# Substitutions in a nanobody against an Aha1-like domain

The target is the Activator of Hsp90 ATPase homologue 1/2-like C-terminal domain-containing protein from a Marinilabiliales bacterium.

Target sequence, possibly one domain of the protein: MKTINIQKTIYTSANTVFSHLTEQDKLMLWFAPQVIAVPSKNTIAAFAFGSEVNFKMKITEFEKDKLLEWLCVDGKIDWLNSVVKFSLEVASEGKTVLKFRHSKLDDHEKFDLWKSSWKSYLSQLKIRCESDK

Starting nanobody, numbered sequentially along the chain: EVQLVESGGGLVQPGGSLRLSCAASGSTISGNPVAWYRQAPGKGRELVAGIFEGGIIYYADSVKGRFTISRDNAKNTLYLQMNSLRPEDTAVYYCAFLDDPGRRGSFFLYWGQGTLVTVSS

Predicted structure:
């Protein structure tokens, strides 16, 4: 099992960061070009990047402005049963630290590609959040 | 090929009503997630109402009590009944359909072309 860990400091409120992790239109700004999602625990979000990359994530933890956890429940990408966790810590007013973890990944030839892709997506998340104060 | 065609948009005065329809062809909407989204000028596309996996029905806070989502499986059509319309409801309304045949990773998200709703006095 392999794990991706990334930390980002985002200069906005935790509420703004959390909205970009949970709301369909905001997810489309930084992550997937097509999303269907409801911001609620035990719902299933679908993410589509085109014909080759799509997956579904069950929201297994949902603590407003603090914690979001996804379990991969479907997709052609080899992420089935892997866990994505977004943890938010308020460092100061207008400064949020995001701790990202994608765990329970298989030792896969594309692991480094997935890690690089997450770094790029999380950089875009930071840009979009800091633009939407 | 899956196609979604919205209709029922138009110009209406504040306090008025419209009923939007989304006719689907090429696949069956029954049992699959369906939703209405809207996009106002200069804004992002927002979820208005949806019927999601597990039969979960969702309404955005801005439309609760005024809008009702429904579907008619015999007609393969999704509806949005919009009552007590406000200028803030002015947007292009899109239907969305998650077509899931049940095989791993075979699902696909389809969007209609949109129907314009203008609420103006």
């Amino acid at each position: 099992m392999k794990t991706i860990n990334i930390q980002k400091t985002i200069y906005t409120s935790a509420n703004t960061v959390f909205s970009h992790l949970t709301e369909q239109d905001k997810l489309m700004l930084w992550f997937a070009p097509q999303v269907i999602a409801v911001p609620s625990k035990n719902t299933i979000a679908a993410f589509a990047f085109g014909s080759e990359v799509n997956f579904k994530m069950k929201i297994t933890e949902f603590e407003k402005d603090k914690l979001l956890e996804w379990l991969c429940v479907d997709g052609k990408i080899d992420w089935l049963n892997s866990v994505v966790k977004f943890s938010l810590e308020v460092a100061s007013e207008g400064k949020t630290v995001l701790k990202f973890r994608h765990s329970k990944l298989d030792d896969h030839e594309k692991f480094d590609l997935w890690k690089s892709s997450w770094k790029s997506y999380l950089s875009q998340l930071k840009i979009r959040c800091e633009s939407d104060k | 090929e899956v196609q979604l065609v919205e209709s029922g948009g138009g110009l209406v005065q504040p306090g008025g009503s419209l009923r939007l329809s989304c006719a689907a062809s090429g696949s069956t909407i029954s049992g699959n997630p369906v939703a209405w989204y809207r996009q106002a000028p200069g804004k992002g596309r927002e979820l208005v109402a949806g019927i999601f996996e597990g039969g979960i029905i969702y309404y955005a806070d801005s439309v609760k009590g005024r809008f009702t989502i429904s579907r008619d499986n015999a007609k393969n059509t999704l509806y949005l009944q919009m009552n007590s319309l406000r200028p803030e409801d002015t947007a292009v309304y899109y239907c969305a359909f998650l077509d899931d045949p049940g095989r791993r990773g075979s699902f696909f998200l389809y969007w209609g072309q949109g129907t314009l709703v203008t609420v103006s006095s």

All structures and binding outcomes here come from computational prediction, not from measurement.

## 1. Position 58

After changing Tyr58 to Ser in the binder's CDR2, how well is this candidate predicted to bind?

Result: Probably less well than before. Tyr58 rests against target Val38, and with serine the complex has no reliable placement. A small polar side chain probably cannot cover that hydrophobic strand residue. The starting design remains the parent sequence.

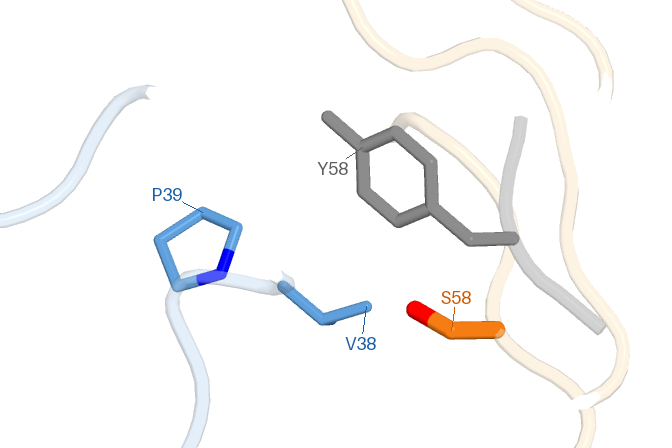
Tyr58 to Ser near target Val38 and Pro39, with the old side chain gray, the new one orange and target residues blue. In every panel, a dashed line is a polar contact in that particular model; the text counts only contacts that most of the models share.

## 2. Positions 52 and 96

With Phe52 to Ile in CDR2 and Ala96 to Leu in CDR3, how does the candidate compare with the parent sequence?

Result: It is predicted to bind more tightly. Phe52 touches target Ile36 and Val38, whereas Ile52 touches Val38 and Thr43. Leu96 reaches Ile36, where alanine has no lasting contact, while binder Leu98 loses its packing against target Ala46. The pair may share out the hydrophobic strand more effectively, though neither can be credited alone. Both enter the parent sequence.

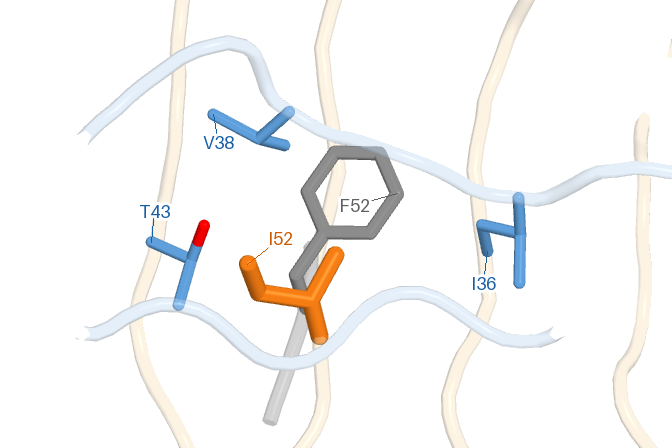
Phe52 to Ile near target Ile36, Val38 and Thr43.

## 3. Position 107

Is Phe107 to Met, in the binder's CDR3, predicted to strengthen or weaken binding?

Result: Predicted to weaken it greatly. Phe107 lies against target Ala46, Phe47, Asn54, Phe55 and Lys56, and makes a backbone hydrogen bond to Asn54. The methionine candidate finds no dependable position, suggesting that a flexible chain cannot replace the flat ring on these strands. Phe107 stays.

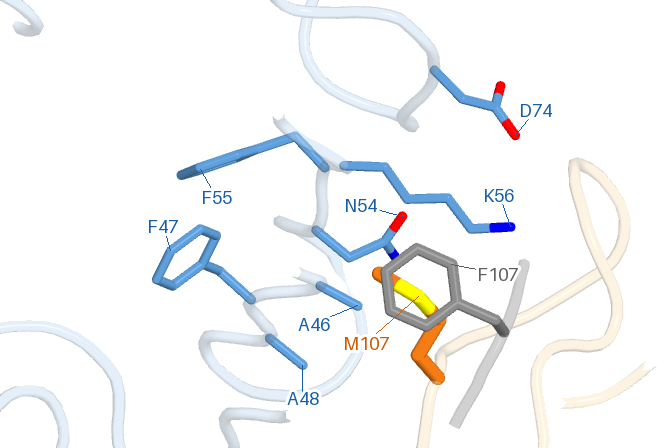
Phe107 to Met among target residues including Ala46, Phe47, Asn54 and Lys56.

## 4. Positions 56 and 104

Do Ile56 to Thr in CDR2 and Arg104 to Ala in CDR3 push predicted affinity up or down?

Result: Down. Binder Ile56 only grazes target Asn42. Arg104 lies against target Gly75, hydrogen-bonds to the backbone of Gly75 and Ile77, and forms a salt bridge with Asp78. The candidate's placement is uncertain. Losing arginine's reach and charge is a plausible cause, but the effects are not separated. Neither substitution is kept.

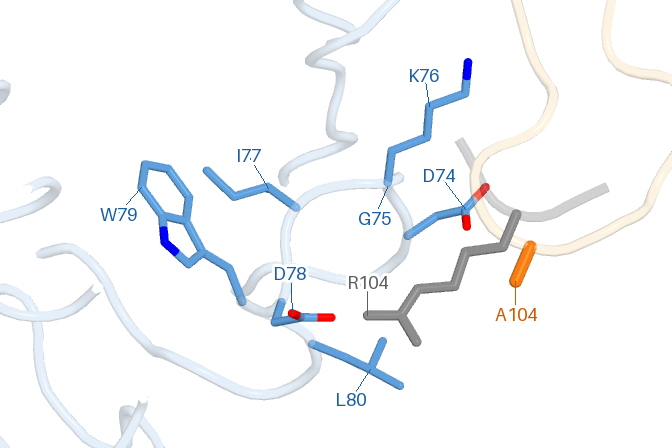
Arg104 to Ala beside the target stretch from Asp74 to Leu80.

## 5. Positions 58 and 105

After Tyr58 to Lys in CDR2 and Gly105 to Thr in CDR3, how well is the nanobody expected to bind?

Result: Probably far less well than before. In the parent sequence, Tyr58 covers target Val38 and Gly105 makes a backbone hydrogen bond to target Asp74. The candidate has no trustworthy binding arrangement. Lysine may suit the hydrophobic contact poorly, and branched threonine may crowd the loop. Both are dropped.

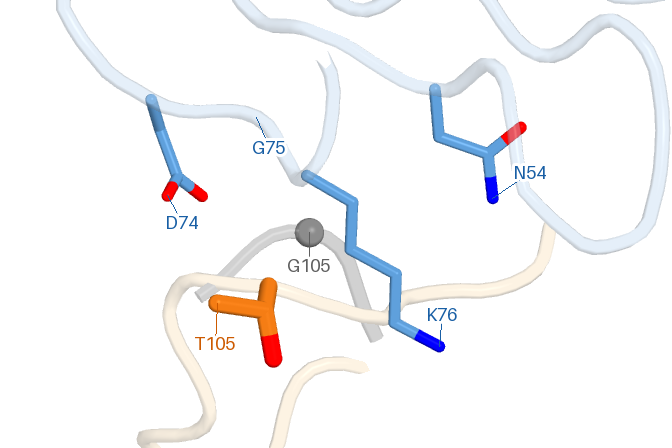
Gly105 to Thr, overlaid on the parent's pose, near target Asn54, Asp74, Gly75 and Lys76.

## 6. Position 106

How does the candidate with Ser106 to Gly in CDR3 compare with the parent sequence?

Result: It is predicted to bind much more weakly, with no reliable placement. Ser106 has no consistent target contact, so contacts do not explain this. Glycine might loosen the loop between binder Gly105 and Phe107. Ser106 is retained.

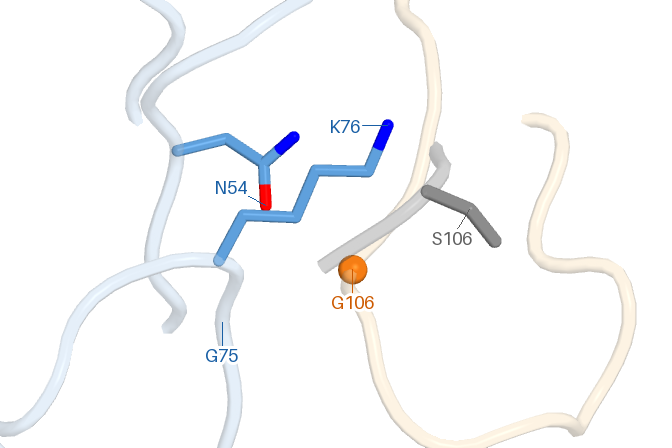
Ser106 to Gly near target Asn54, Gly75 and Lys76.

## 7. Position 109

Is Leu109 to Ala, in CDR3, expected to strengthen or weaken binding?

Result: Expected to weaken it sharply. Leu109 lies along target Gln34, Val35 and Ile36, with a backbone hydrogen bond to Gln34. With alanine, the complex cannot be modelled with confidence. A methyl group is probably too short to cover this strand. Leu109 stays.

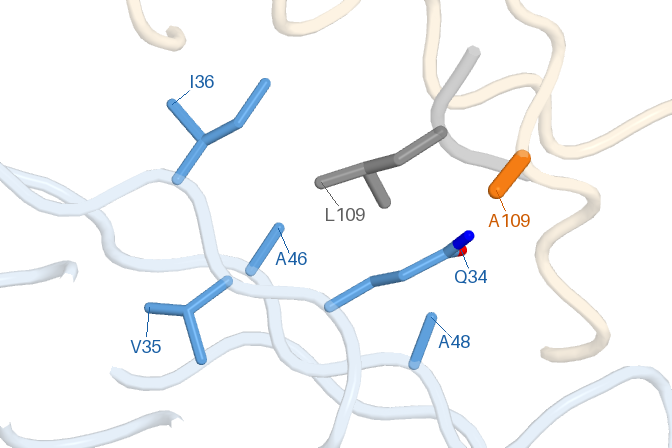
Leu109 to Ala near target Gln34, Val35, Ile36, Ala46 and Ala48.

## 8. Positions 58 and 107

Which way do the binder substitutions Tyr58 to Phe and Phe107 to Trp move predicted affinity?

Result: Down, by a wide margin, and the binding position becomes uncertain. The first removes a hydroxyl from the ring on target Val38. The second enlarges the ring that fits among target Ala46, Phe47, Asn54, Phe55 and Lys56. Tryptophan may be too bulky, but the missing hydroxyl could also matter. The parent sequence stands.

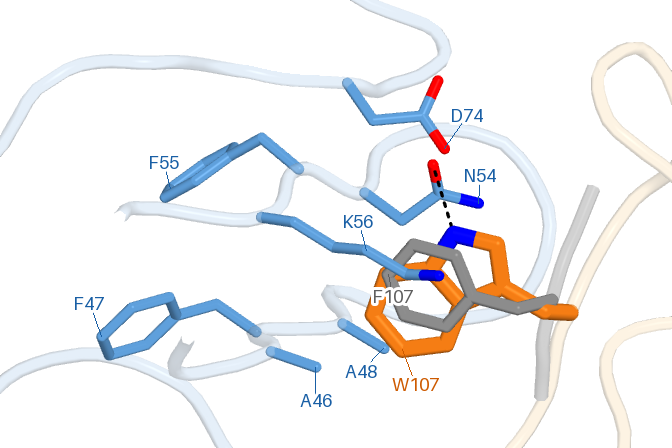
Phe107 to Trp among target residues including Ala46, Phe47, Asn54 and Lys56.

## 9. Positions 98 and 104

After Leu98 to Phe and Arg104 to Asn, both in CDR3, how well is the candidate predicted to bind?

Result: Probably much less well than before, and no dependable arrangement emerges. Leu98 only brushes target Ile36 and Ala46, yet a ring may not fit there. Asparagine is short and neutral, so it cannot reproduce Arg104's salt bridge to target Asp78. Either substitution could be responsible, and neither is kept.

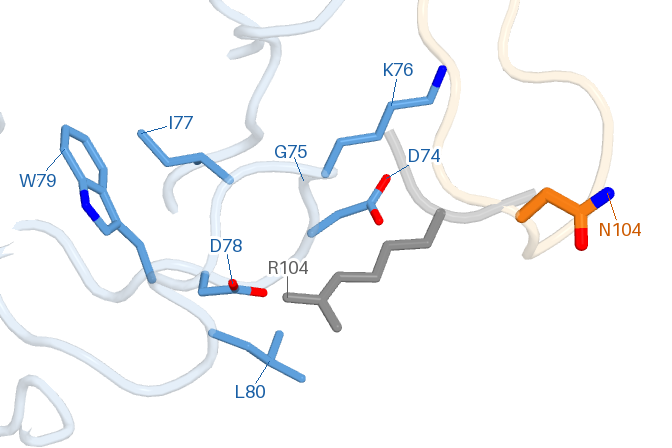
Arg104 to Asn, overlaid on the parent's pose, beside target Asp74 through Leu80.

## 10. Positions 58 and 107

How does a binder with Tyr58 to Phe and Phe107 to Val compare with the parent sequence?

Result: Its predicted binding is far weaker, without a credible placement. Phe58 keeps a ring for target Val38, but valine probably cannot span the surface that Phe107 covers from target Ala46 to Lys56. This fits the methionine result, although Phe58 is again untested alone. Both are discarded.

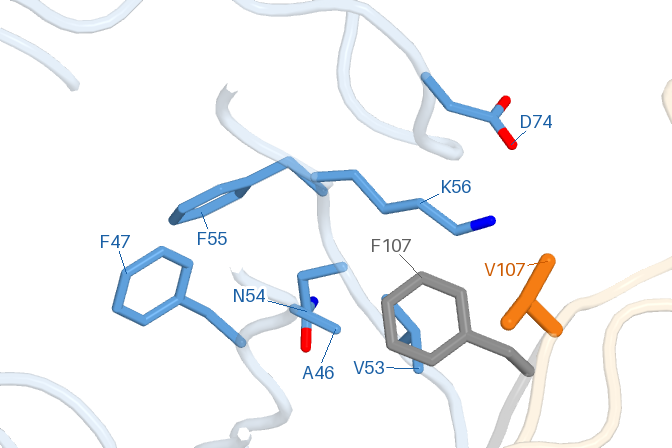
Phe107 to Val among target residues including Ala46, Phe47, Asn54 and Lys56.

## 11. Position 58

Is Tyr58 to Trp, in CDR2, predicted to strengthen or weaken binding?

Result: Predicted to strengthen it. Trp58 keeps the contact with target Val38 and extends to Pro39 in the adjoining loop. Proline often stacks well against aromatic rings, which may explain the gain. Elsewhere, binder Leu98 gains contact with target Lys56, and Phe107 loses contact with target Phe47. Trp58 joins the parent sequence.

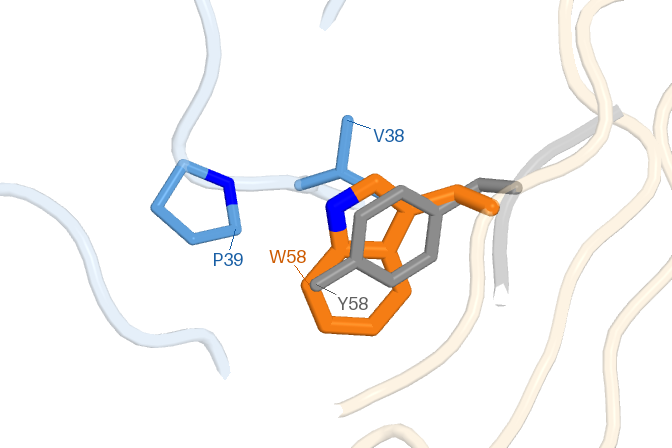
Tyr58 to Trp beside target Val38 and Pro39.

## 12. Position 105

Does Gly105 to Tyr, in CDR3, push modelled affinity up or down?

Result: Steeply down. Gly105 hydrogen-bonds through its backbone to target Asp74, while the tyrosine candidate has no reliable placement. Together with the threonine candidate, this suggests little room for a side chain, or a backbone shape that favors glycine. Gly105 stays.

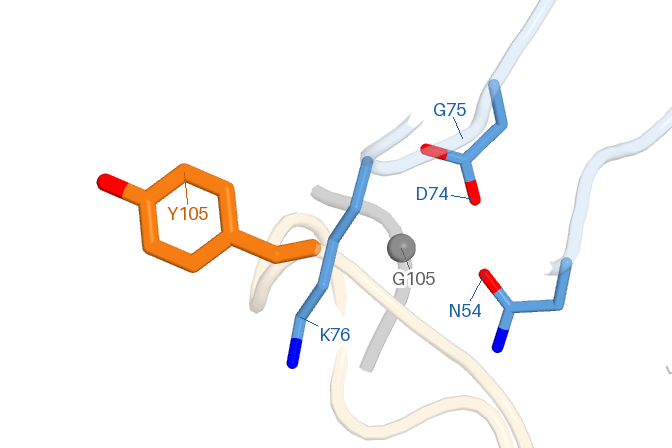
Gly105 to Tyr, overlaid on the parent's pose, near target Asn54, Asp74, Gly75 and Lys76.

## 13. Position 52

After Ile52 to Met in CDR2, how well is the nanobody expected to bind?

Result: Probably better than before. Ile52 touches target Val38 and Thr43, whereas Met52 trades Thr43 for Ile36. Its long, unbranched chain may fit this hydrophobic surface more closely. Binder Phe107 also regains target Phe47, and binder Trp111 gains a hydrogen bond to target Gln34. Met52 is carried forward.

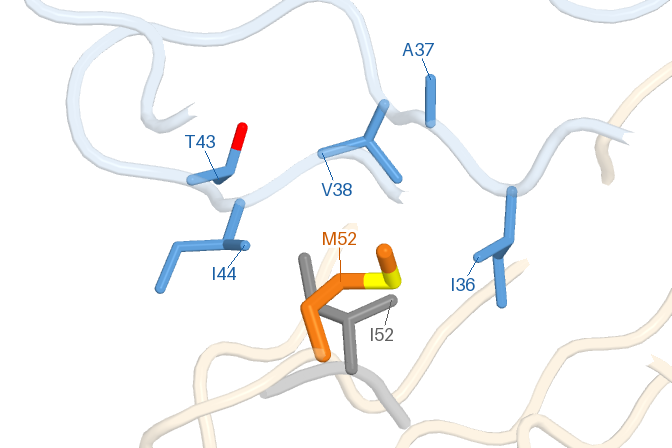
Ile52 to Met near target Ile36, Ala37, Val38, Thr43 and Ile44.

## 14. Positions 58 and 108

With Trp58 to Tyr in CDR2 and Phe108 to Lys in CDR3, how does the candidate compare with the parent sequence?

Result: It is predicted to bind more tightly. Tyr58 now reaches both target Val38 and Pro39, as tryptophan does. Neither residue at position 108 contacts the target consistently, and binder Arg104 loses its hydrogen bond to the backbone of target Ile77. The contacts leave the gain unexplained, and neither substitution is isolated. Both enter the parent sequence.

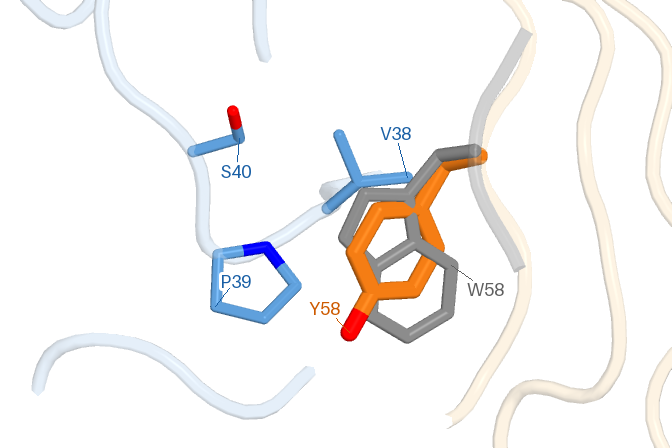
Trp58 to Tyr beside target Val38, Pro39 and Ser40.

## 15. Positions 56 and 100

Are Ile56 to Thr in CDR2 and Asp100 to Glu in CDR3 predicted to strengthen or weaken binding?

Result: Predicted to weaken it greatly. Binder Ile56 rests against target Thr43, which threonine only skims. Glu100, like aspartate, forms a salt bridge with target Lys56 and sits near the like-charged Asp74. Binder Arg104 gains contact with Asp74 but loses its packing and hydrogen bond with target Gly75. Longer glutamate may disturb the loop, though Thr56 could share the responsibility. Neither is kept.

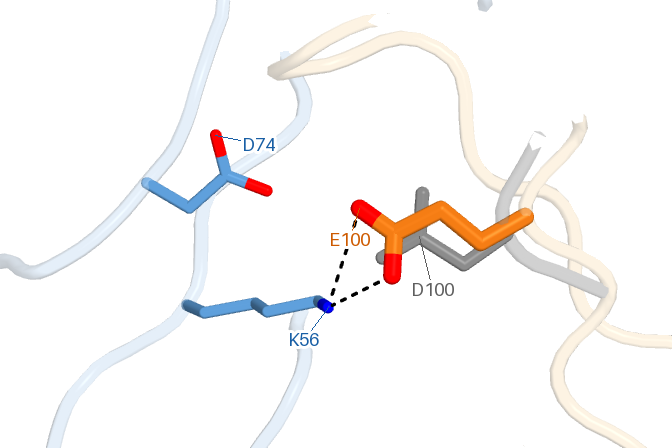
Asp100 to Glu near target Lys56 and Asp74.

## What this target wants from a binder

Candidate 14 is the best overall, with far better predicted binding than the start and a moderately confident interface. Its net substitutions are Phe52 to Met, Ala96 to Leu and Phe108 to Lys.

Final sequence: EVQLVESGGGLVQPGGSLRLSCAASGSTISGNPVAWYRQAPGKGRELVAGIMEGGIIYYADSVKGRFTISRDNAKNTLYLQMNSLRPEDTAVYYCLFLDDPGRRGSFKLYWGQGTLVTVSS

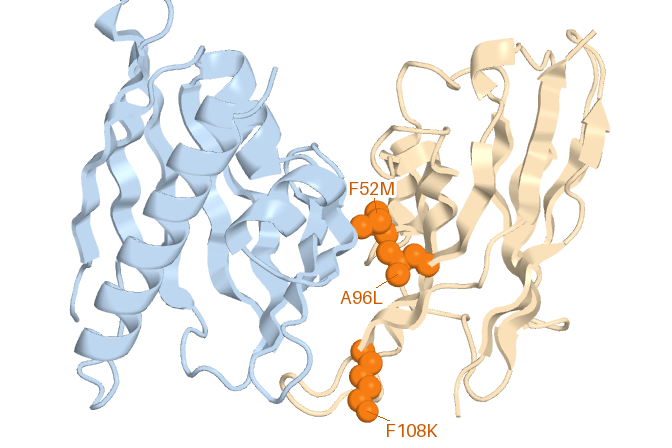
The final complex, with the target pale blue, the binder pale orange and side chains that differ from the start as orange spheres.

The predictions favor hydrophobic cover along the target strand from Gln34 to Val38, supplied by binder Leu109, Leu96 and Met52, with tyrosine or tryptophan at position 58 over target Val38 and Pro39. They favor phenylalanine at binder position 107, against target Ala46 to Ala48 and Asn54 to Lys56.

For polar contacts, the favored design keeps binder Glu53 and Asp100 paired with target Lys56, Arg104 paired with target Asp78, and Gly105 against target Asp74. Glu53 is never varied, and Asp100 and Arg104 change only alongside other residues, so their individual importance is less certain.

The predictions argue against serine at binder position 58, alanine at 109, replacing the ring of Phe107 or adding a side chain at 105. They also favor keeping Ser106, even though it has no lasting contact with the target.